Mutating a nanobody against a Blautia transglutaminase-like protein

The target is a transglutaminase-like domain-containing protein from Blautia, possibly just one domain of it: MKVRKMFLGVMAALLLTTAPAPTLAASGNQLIDSTVESITPRKKDHIDALLKVQTTKILSKITNSKMTRAQKLKACWKYMVDGRKFRYGGVDPDMKEEGWQRKAALSMFQTKRGNCIHFACAFAALAEEIGYKNIKLKMSKTHCWVTINNKHYDPQKQYTGKITGVYALKKYPKNYRKIKTYDYMG

The starting binder is a 120-residue nanobody: QVQLQESGGGLVQAGGSLRLSCAASGSSISGYVVDWDRQAPGKQRELVATIRLKDKTNYADSVKGRFTISRDNAKNTVYLQMNSLKPEDTAVYYCNAADPEIMGSEGQYWGQGTQVTVSS

Structure prediction before any mutation:
């Protein structure tokens, strides 16, 4: 059961990220002087470039230059939780891999399907793109959510309707046990 | 453990109606997120409708206004009422139920699908 779903979701995302894509930076800015710096691009750089394309596209639709960063974050939240863009499901990332957080975010944006880990990582990726830095993933045995500057955000529970209003809360409203903390590593 | 069985598919003329059922056994799916997907020959599987907690629903644009997803918790069943069917609705329809309280794939279940064929 998990093997089949993991194979389909993760393998598809990994195959997409290994295509020879132009490097990073600005879209089309492979035209920049990439002569010396991009001779041997790392796999991490490829995933980050694909993720940047996704987050930039989303942000161009839901934010504008007159918004404060807090207003942009709220727009990102609404995008994640309004029920029109994503659906619940998906296959857990391999959390032993370096960069699993960014891979999960990319998979969420590409496939539009994810569980609590994918919802958390995708929201974290948008938050990083608009300039937040202190972004962590909180993970219990059964759930994953986000803190940004030590405030709690739970997009998956908001999306599913189980717990609502976990946006910028000083305390998480449920008492999960044995919570591990991961840096998003933006 | 949850097992899902779709039923209610078949052959219908354009303009007709069908009601698909996704019956769950093993455990209640009343707190689950349930999707109907479809896959036509040669095409990728696509979302048709979703029902979430408190019966919040969402629909693909191609079926909005014609299809209705609903849940009967007493029967542990989710339905897809399909009205004004078009040949473009021809596909295998799958249900998926996911427990939002369980991280990972262990709380996600798929049916085997039911064929819907709409003749012109």
């Amino acid at each position: 059961m998990k093997v089949r779903k993991m194979f389909l979701g993760v393998m598809a995302a990994l195959l997409l990220t290994t295509a020879p894509a132009p490097t990073l930076a600005a879209s089309g800015n492979q035209l920049i002087d990439s002569t010396v710096e991009s001779i041997t691009p790392r796999k991490k750089d490829h995933i980050d470039a694909l993720l940047k394309v996704q987050t930039t596209k989303i942000l161009s639709k839901i934010t504008n230059s007159k918004m404060t960063r807090a207003q942009k974050l709220k727009a990102c939240w609404k995008y994640m939780v309004d029920g029109r863009k994503f659906r619940y499901g998906g296959v857990d990332p391999d959390m032993k891999e370096e960069g699993w957080q960014r891979k999960a975010a990319l998979s969420m944006f590409q496939t539009k399907r994810g569980n609590c880990i994918h919802f958390a990582c995708a929201f974290a990726a948008l938050a990083e793109e608009i300039g937040y830095k202190n972004i962590k993933l909180k993970m219990s045995k059964t759930h994953c959510w986000v803190t940004i500057n030590n405030k709690h955000y739970d997009p998956q529970k908001q999306y599913t309707g189980k717990i609502t209003g976990v946006y910028a809360l000083k305390k998480y409203p449920k008492n999960y046990r044995k919570i591990k903390t991961y840096d998003y590593m933006g | 453990q949850v097992q899902l069985q779709e039923s209610g598919g078949g052959l219908v003329q354009a303009g007709g109606s069908l009601r698909l059922s996704c019956a769950a056994s093993g455990s209640s799916i009343s707190g689950y997120v349930v999707d109907w997907d479809r896959q036509a020959p040669g095409k990728q599987r696509e979302l048709v409708a979703t029902i979430r907690l408190k019966d919040k629903t969402n629909y693909a644009d191609s079926v909005k206004g014609r299809f209705t997803i609903s849940r009967d918790n007493a029967k542990n069943t989710v339905y897809l009422q399909m009205n004004s069917l078009k040949p473009e609705d021809t596909a295998v329809y799958y249900c998926n139920a996911a427990d939002p309280e369980i991280m990972g794939s262990e709380g996600q279940y798929w049916g085997q699908g039911t064929q819907v064929t709409v003749s012109s």

Residues are numbered sequentially along each chain, not by an antibody scheme. All structures and effects on binding described here are computed, and none has been measured.

At the start, the binder's CDR3 reaches the target's Tyr88, Cys116 and Thr142, as well as Lys157, Lys162 and Lys174. CDR2 lies along target residues Tyr159 to Lys162. The binder's Asp35 pairs with the target's Arg113, and its framework Asp37 with both Arg87 and Arg113.

The first variant is E101D in CDR3, and computed binding is about unchanged. Glu101 forms salt bridges with the target's Lys157, Lys162 and Lys174. Aspartate, one methylene shorter, keeps those to Lys157 and Lys162 but misses Lys174. The starting design remains the running best.

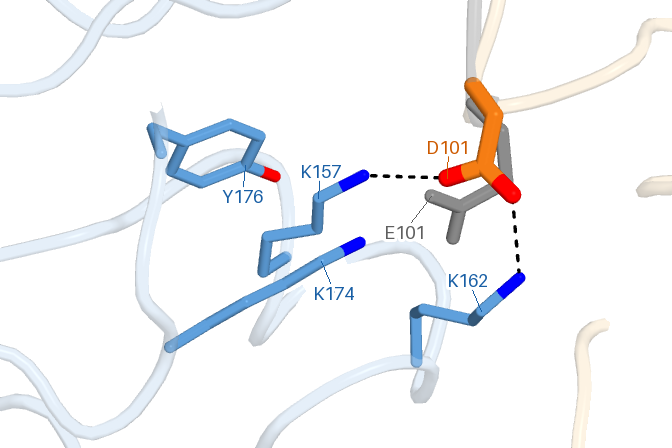
E101D beside target Lys157, Lys162, Lys174 and Tyr176, with the old side chain gray, the new one orange and target residues blue. In every panel, a dashed line is a polar contact in that particular model; the text goes by what most predictions agree on, which may be fewer bonds.

With L53R, E101D and S105H together, computed binding goes down, and the binder cannot be placed reliably. Leu53 in CDR2 had rested against the target's Thr160, Gly161 and Lys162, while Ser105 only grazed Gly90. An arginine near Lys162 could be repelled, but that effect is not isolated. None of these mutations is kept.

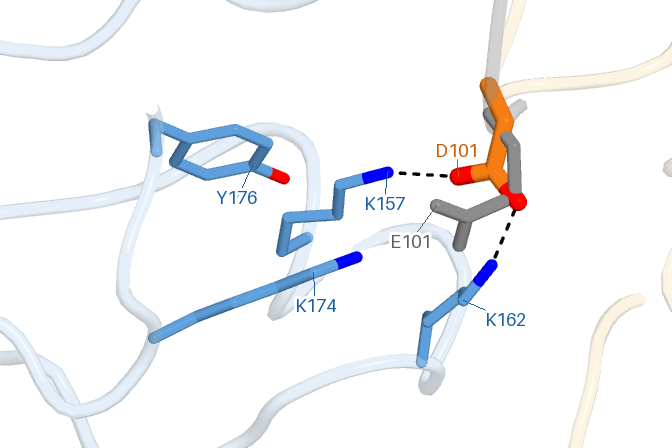
E101D with target Lys157, Lys162, Lys174 and Tyr176.

Combining D55G, A98K and M103R makes computed binding go up. Position 55 stays clear of the target. Lys98 keeps the alanine's contact with target Tyr88 and adds Gly89, though its charge comes near Arg87. Met103 lay against the target's Cys116, Ile117, Thr142 and His143. Arg103 occupies much the same site, adding a salt bridge to Asp92 and hydrogen bonds to the backbone of Ser140 and Thr142. The gain belongs to the set, which becomes the running best.

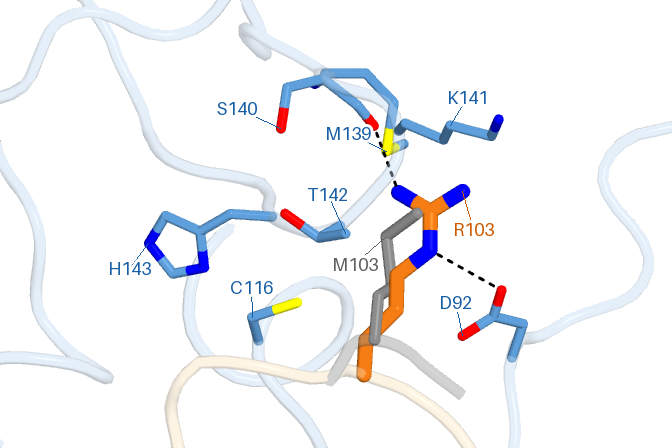
M103R among target Asp92, Cys116 and Met139 to His143.

E101D is tried on this new background, and computed binding goes up. Here Glu101 touches the target's Lys162 but pairs only with Lys174, whereas Asp101 pairs with Lys157, Lys162 and Lys174. The binder's Asp99 also gains a backbone hydrogen bond to Tyr88. Since the same mutation was neutral earlier, the best acid length probably depends on how the rest of CDR3 sits. Asp101 is carried forward.

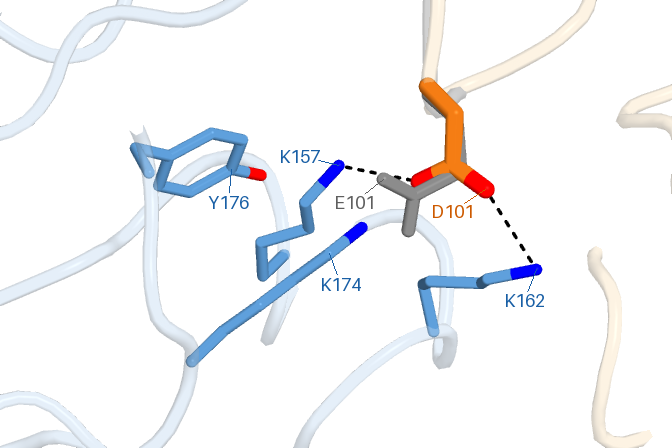
E101D and the target's Lys157, Lys162, Lys174 and Tyr176.

Under N58E, K98F and G104E, computed binding goes down sharply. The binder's Asn58 had hydrogen-bonded to the backbone of target Gly83, and Glu58 instead brings a negative charge near Asp82. Phe98 meets Tyr88, Tyr159 and Thr160, while the binder's Val33 loses Tyr88. Glu104, like the glycine, makes only glancing contact. Repulsion and crowding are both plausible causes, and the set is dropped.

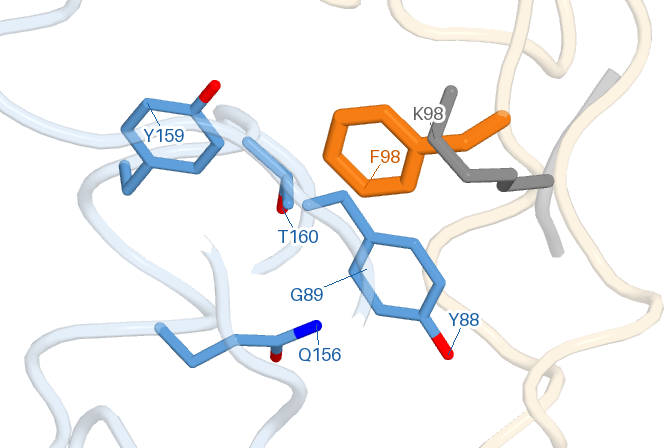
K98F with target Tyr88, Gly89, Gln156, Tyr159 and Thr160.

D35S alone makes computed binding go down steeply, leaving no dependable model of the complex. In the running best, Asp35 of CDR1 forms a salt bridge with the target's Arg87. Serine is shorter and uncharged, so the result suggests that this ion pair helps anchor the binder. Asp35 stays.

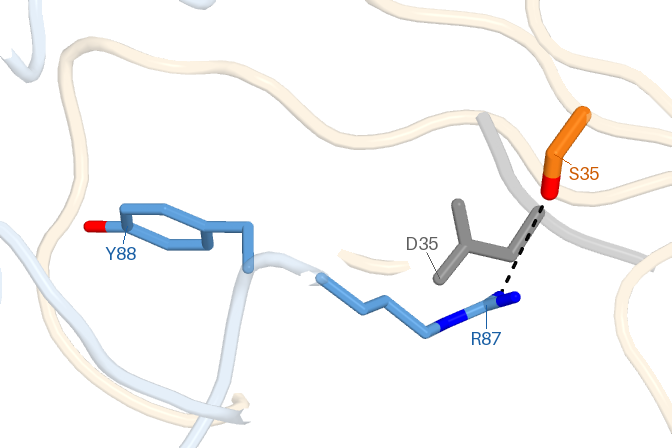
D35S next to target Arg87 and Tyr88.

Next is K54N in CDR2, with computed binding holding about level. Lysine and asparagine both lie against the target's Gly161, so this contact seems to need neither length nor positive charge. The running best is unchanged.

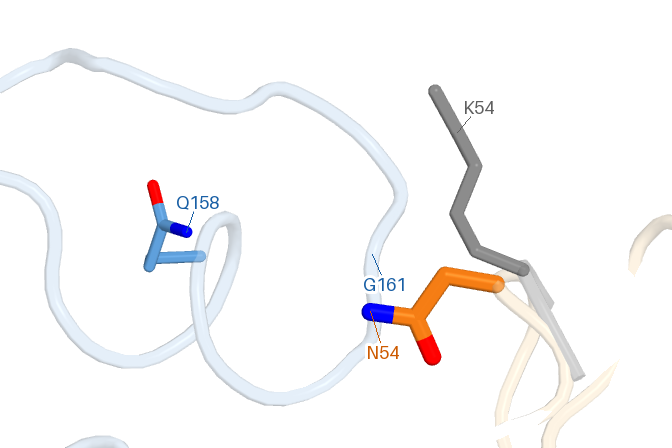
K54N near target Gln158 and Gly161.

R52G, L53E, D99S and P100L arrive together, and computed binding goes down a long way, with the binder's placement uncertain. Arg52 and Leu53 had hydrogen-bonded to the backbone of target Tyr159 and Thr160, respectively. Asp99 had a backbone hydrogen bond to Tyr88, and Pro100 had them to Gln156 and Lys157. Losing the arginine side chain and the proline's rigidity could loosen both loops, though the causes cannot be separated. The variant is set aside.

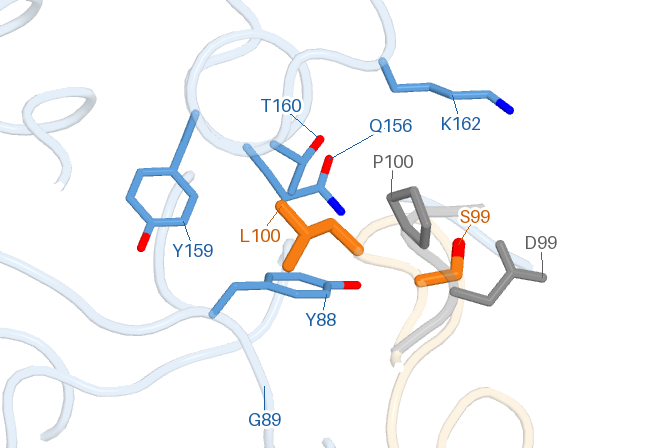
P100L and D99S, laid onto the earlier design's pose, with target Tyr88, Gly89, Gln156, Tyr159, Thr160 and Lys162.

For Y32F, L53V, K54N and E106A, computed binding goes up. Positions 32 and 106 make no lasting contact before or after, and Asn54 still meets the target's Gly161. The smaller Val53 keeps the backbone hydrogen bond to Thr160 and rests against Thr160 and Gly161, where leucine touched Gly161 and Lys162. The binder's Gly31 gains a backbone hydrogen bond to Lys162, and Lys98 bonds to the backbone of Tyr88. The loops may settle closer, but no single mutation can be credited. All four enter the running best.

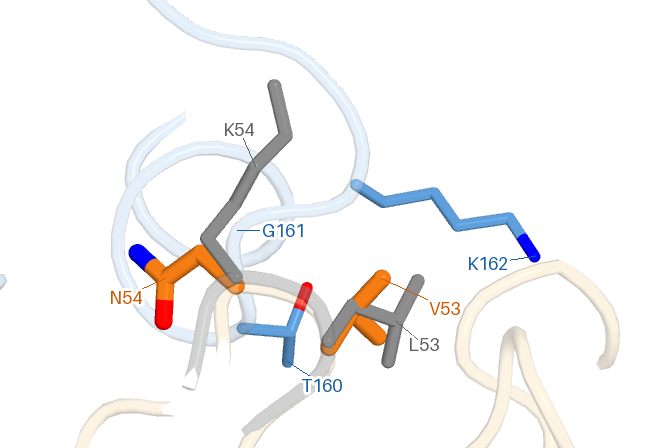
L53V and K54N along target Thr160, Gly161 and Lys162.

Computed binding goes down heavily with D35Y, N54H, P100H and G104F, and no trustworthy binding position emerges. The set removes the acid paired with target Arg87 and puts rings at sites near Gly161, Thr160 and Gly90. Given D35S, losing Asp35 might be enough to explain the result. None is retained.

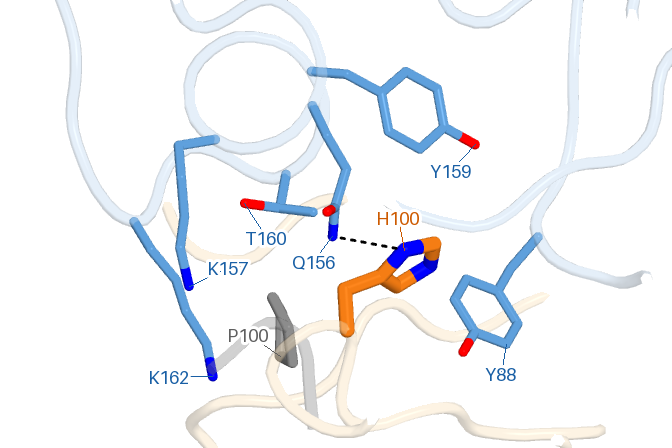
P100H with target Tyr88, Gln156, Lys157, Tyr159, Thr160 and Lys162.

With D101S, computed binding goes down. The salt bridges to the target's Lys157, Lys162 and Lys174 disappear, and serine only brushes Thr142, Lys157 and Lys162. A neutral hydroxyl appears to be a poor substitute for a carboxylate in this positive patch, so Asp101 remains.

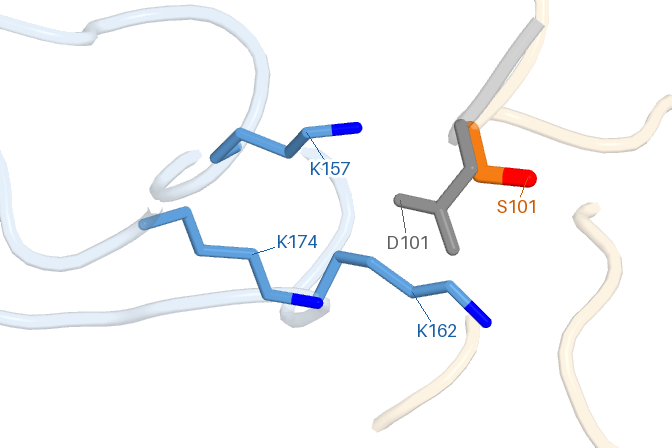
D101S facing target Lys157, Lys162 and Lys174.

After V53F, computed binding goes down markedly. Phe53 keeps the backbone hydrogen bond to target Thr160, but its other contacts shift from Thr160 and Gly161 to Gly161 and Lys162. The binder's Gly31 loses its bond to Lys162, Val33 loses Tyr88, and Lys98 loses its hydrogen bond there. A site that accepts leucine and valine may be too tight for a ring. Val53 is retained.

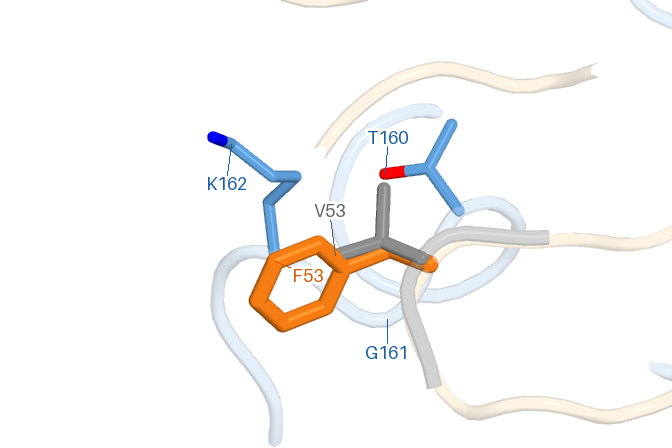
V53F against target Thr160, Gly161 and Lys162.

N96D, K98M and P100H, all in CDR3, make computed binding go down substantially, and the complex is no longer modelled with confidence. Asn96 had only skimmed the target's Arg87 and Arg113, where an acid might seem welcome. However, Met98 lacks the lysine's hydrogen-bonding amine, and His100 replaces a rigid proline seated against Thr160 and Lys162. Their separate effects are unknown, and the running best stands.

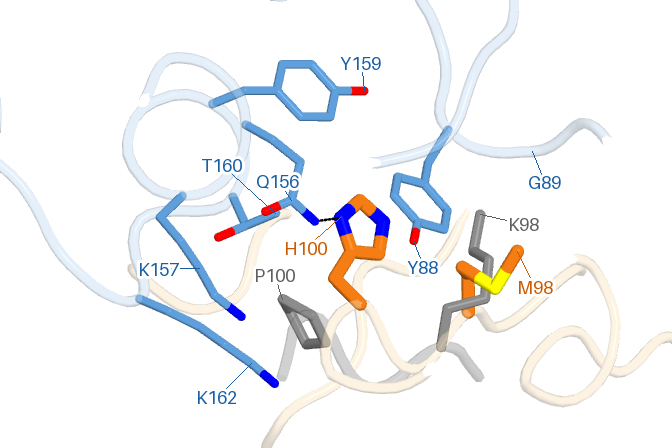
P100H and K98M with target Tyr88, Gly89, Gln156, Lys157, Tyr159, Thr160 and Lys162.

K98R keeps the positive charge, yet computed binding goes far down and the binder's position becomes unreliable. Lys98 had lain against the target's Tyr88 and hydrogen-bonded to its backbone, close to Arg87. The broader guanidinium group may not fit there, or may press positive charge nearer to Arg87. Lys98 stays.

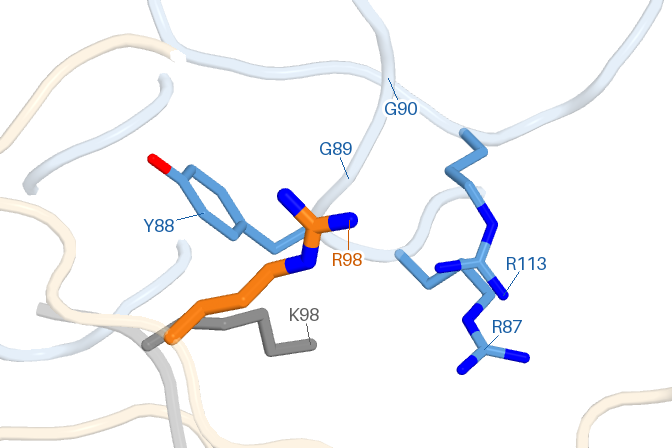
K98R beside target Arg87 to Gly90 and Arg113.

With R103G, computed binding goes up. The arginine's salt bridge to target Asp92 is lost, along with its contacts with Ile117 and Met139. Gly103 keeps the backbone hydrogen bond to Thr142 and adds one to Cys116, while Lys98 is no longer close to Arg87. Glycine's small size and flexibility may let the loop backbone fit the site more closely, outweighing the lost side chain. Gly103 is kept.

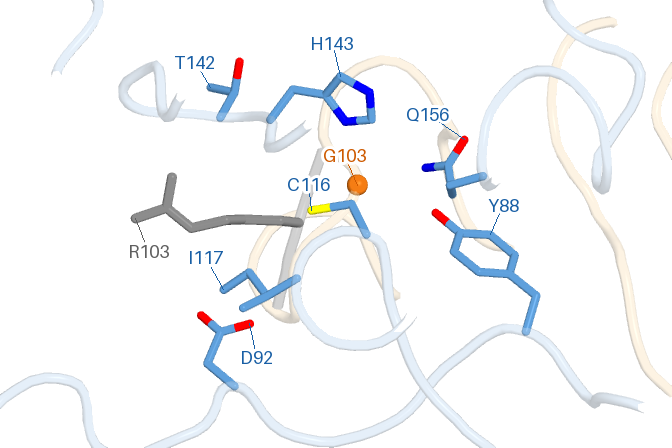
R103G with target Tyr88, Asp92, Cys116, Ile117, Thr142, His143 and Gln156.

This last variant is the overall best, carrying Y32F, L53V, K54N, D55G, A98K, E101D, M103G and E106A. Its computed binding is far above that of the start, and its interface is modelled confidently.

The final sequence is: QVQLQESGGGLVQAGGSLRLSCAASGSSISGFVVDWDRQAPGKQRELVATIRVNGKTNYADSVKGRFTISRDNAKNTVYLQMNSLKPEDTAVYYCNAKDPDIGGSAGQYWGQGTQVTVSS

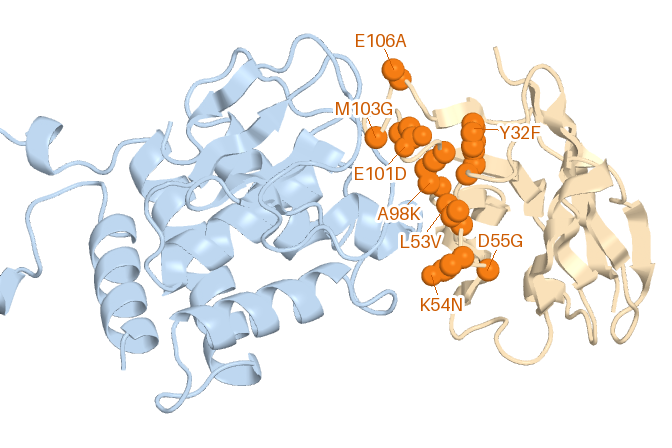
The final complex, with the target pale blue, the binder pale orange and side chains that differ from the start as orange spheres.

The predictions favor acids facing this target's basic patches: the binder's Asp35, alongside Asp37, at Arg87, and its Asp101 among Lys157, Lys162 and Lys174. They favor a compact aliphatic residue at binder position 53 against Thr160 and Gly161, lysine over arginine at 98 beside Tyr88, and glycine at 103 for backbone bonding to Cys116 and Thr142. The binder's Arg52 and Pro100 also hold the target stretch from Gln156 to Lys162, though neither was changed alone. Position 54 accepts lysine or asparagine. The changes to avoid are removing the charge at 35 or 101, placing an aromatic ring at 53, and putting arginine at 98.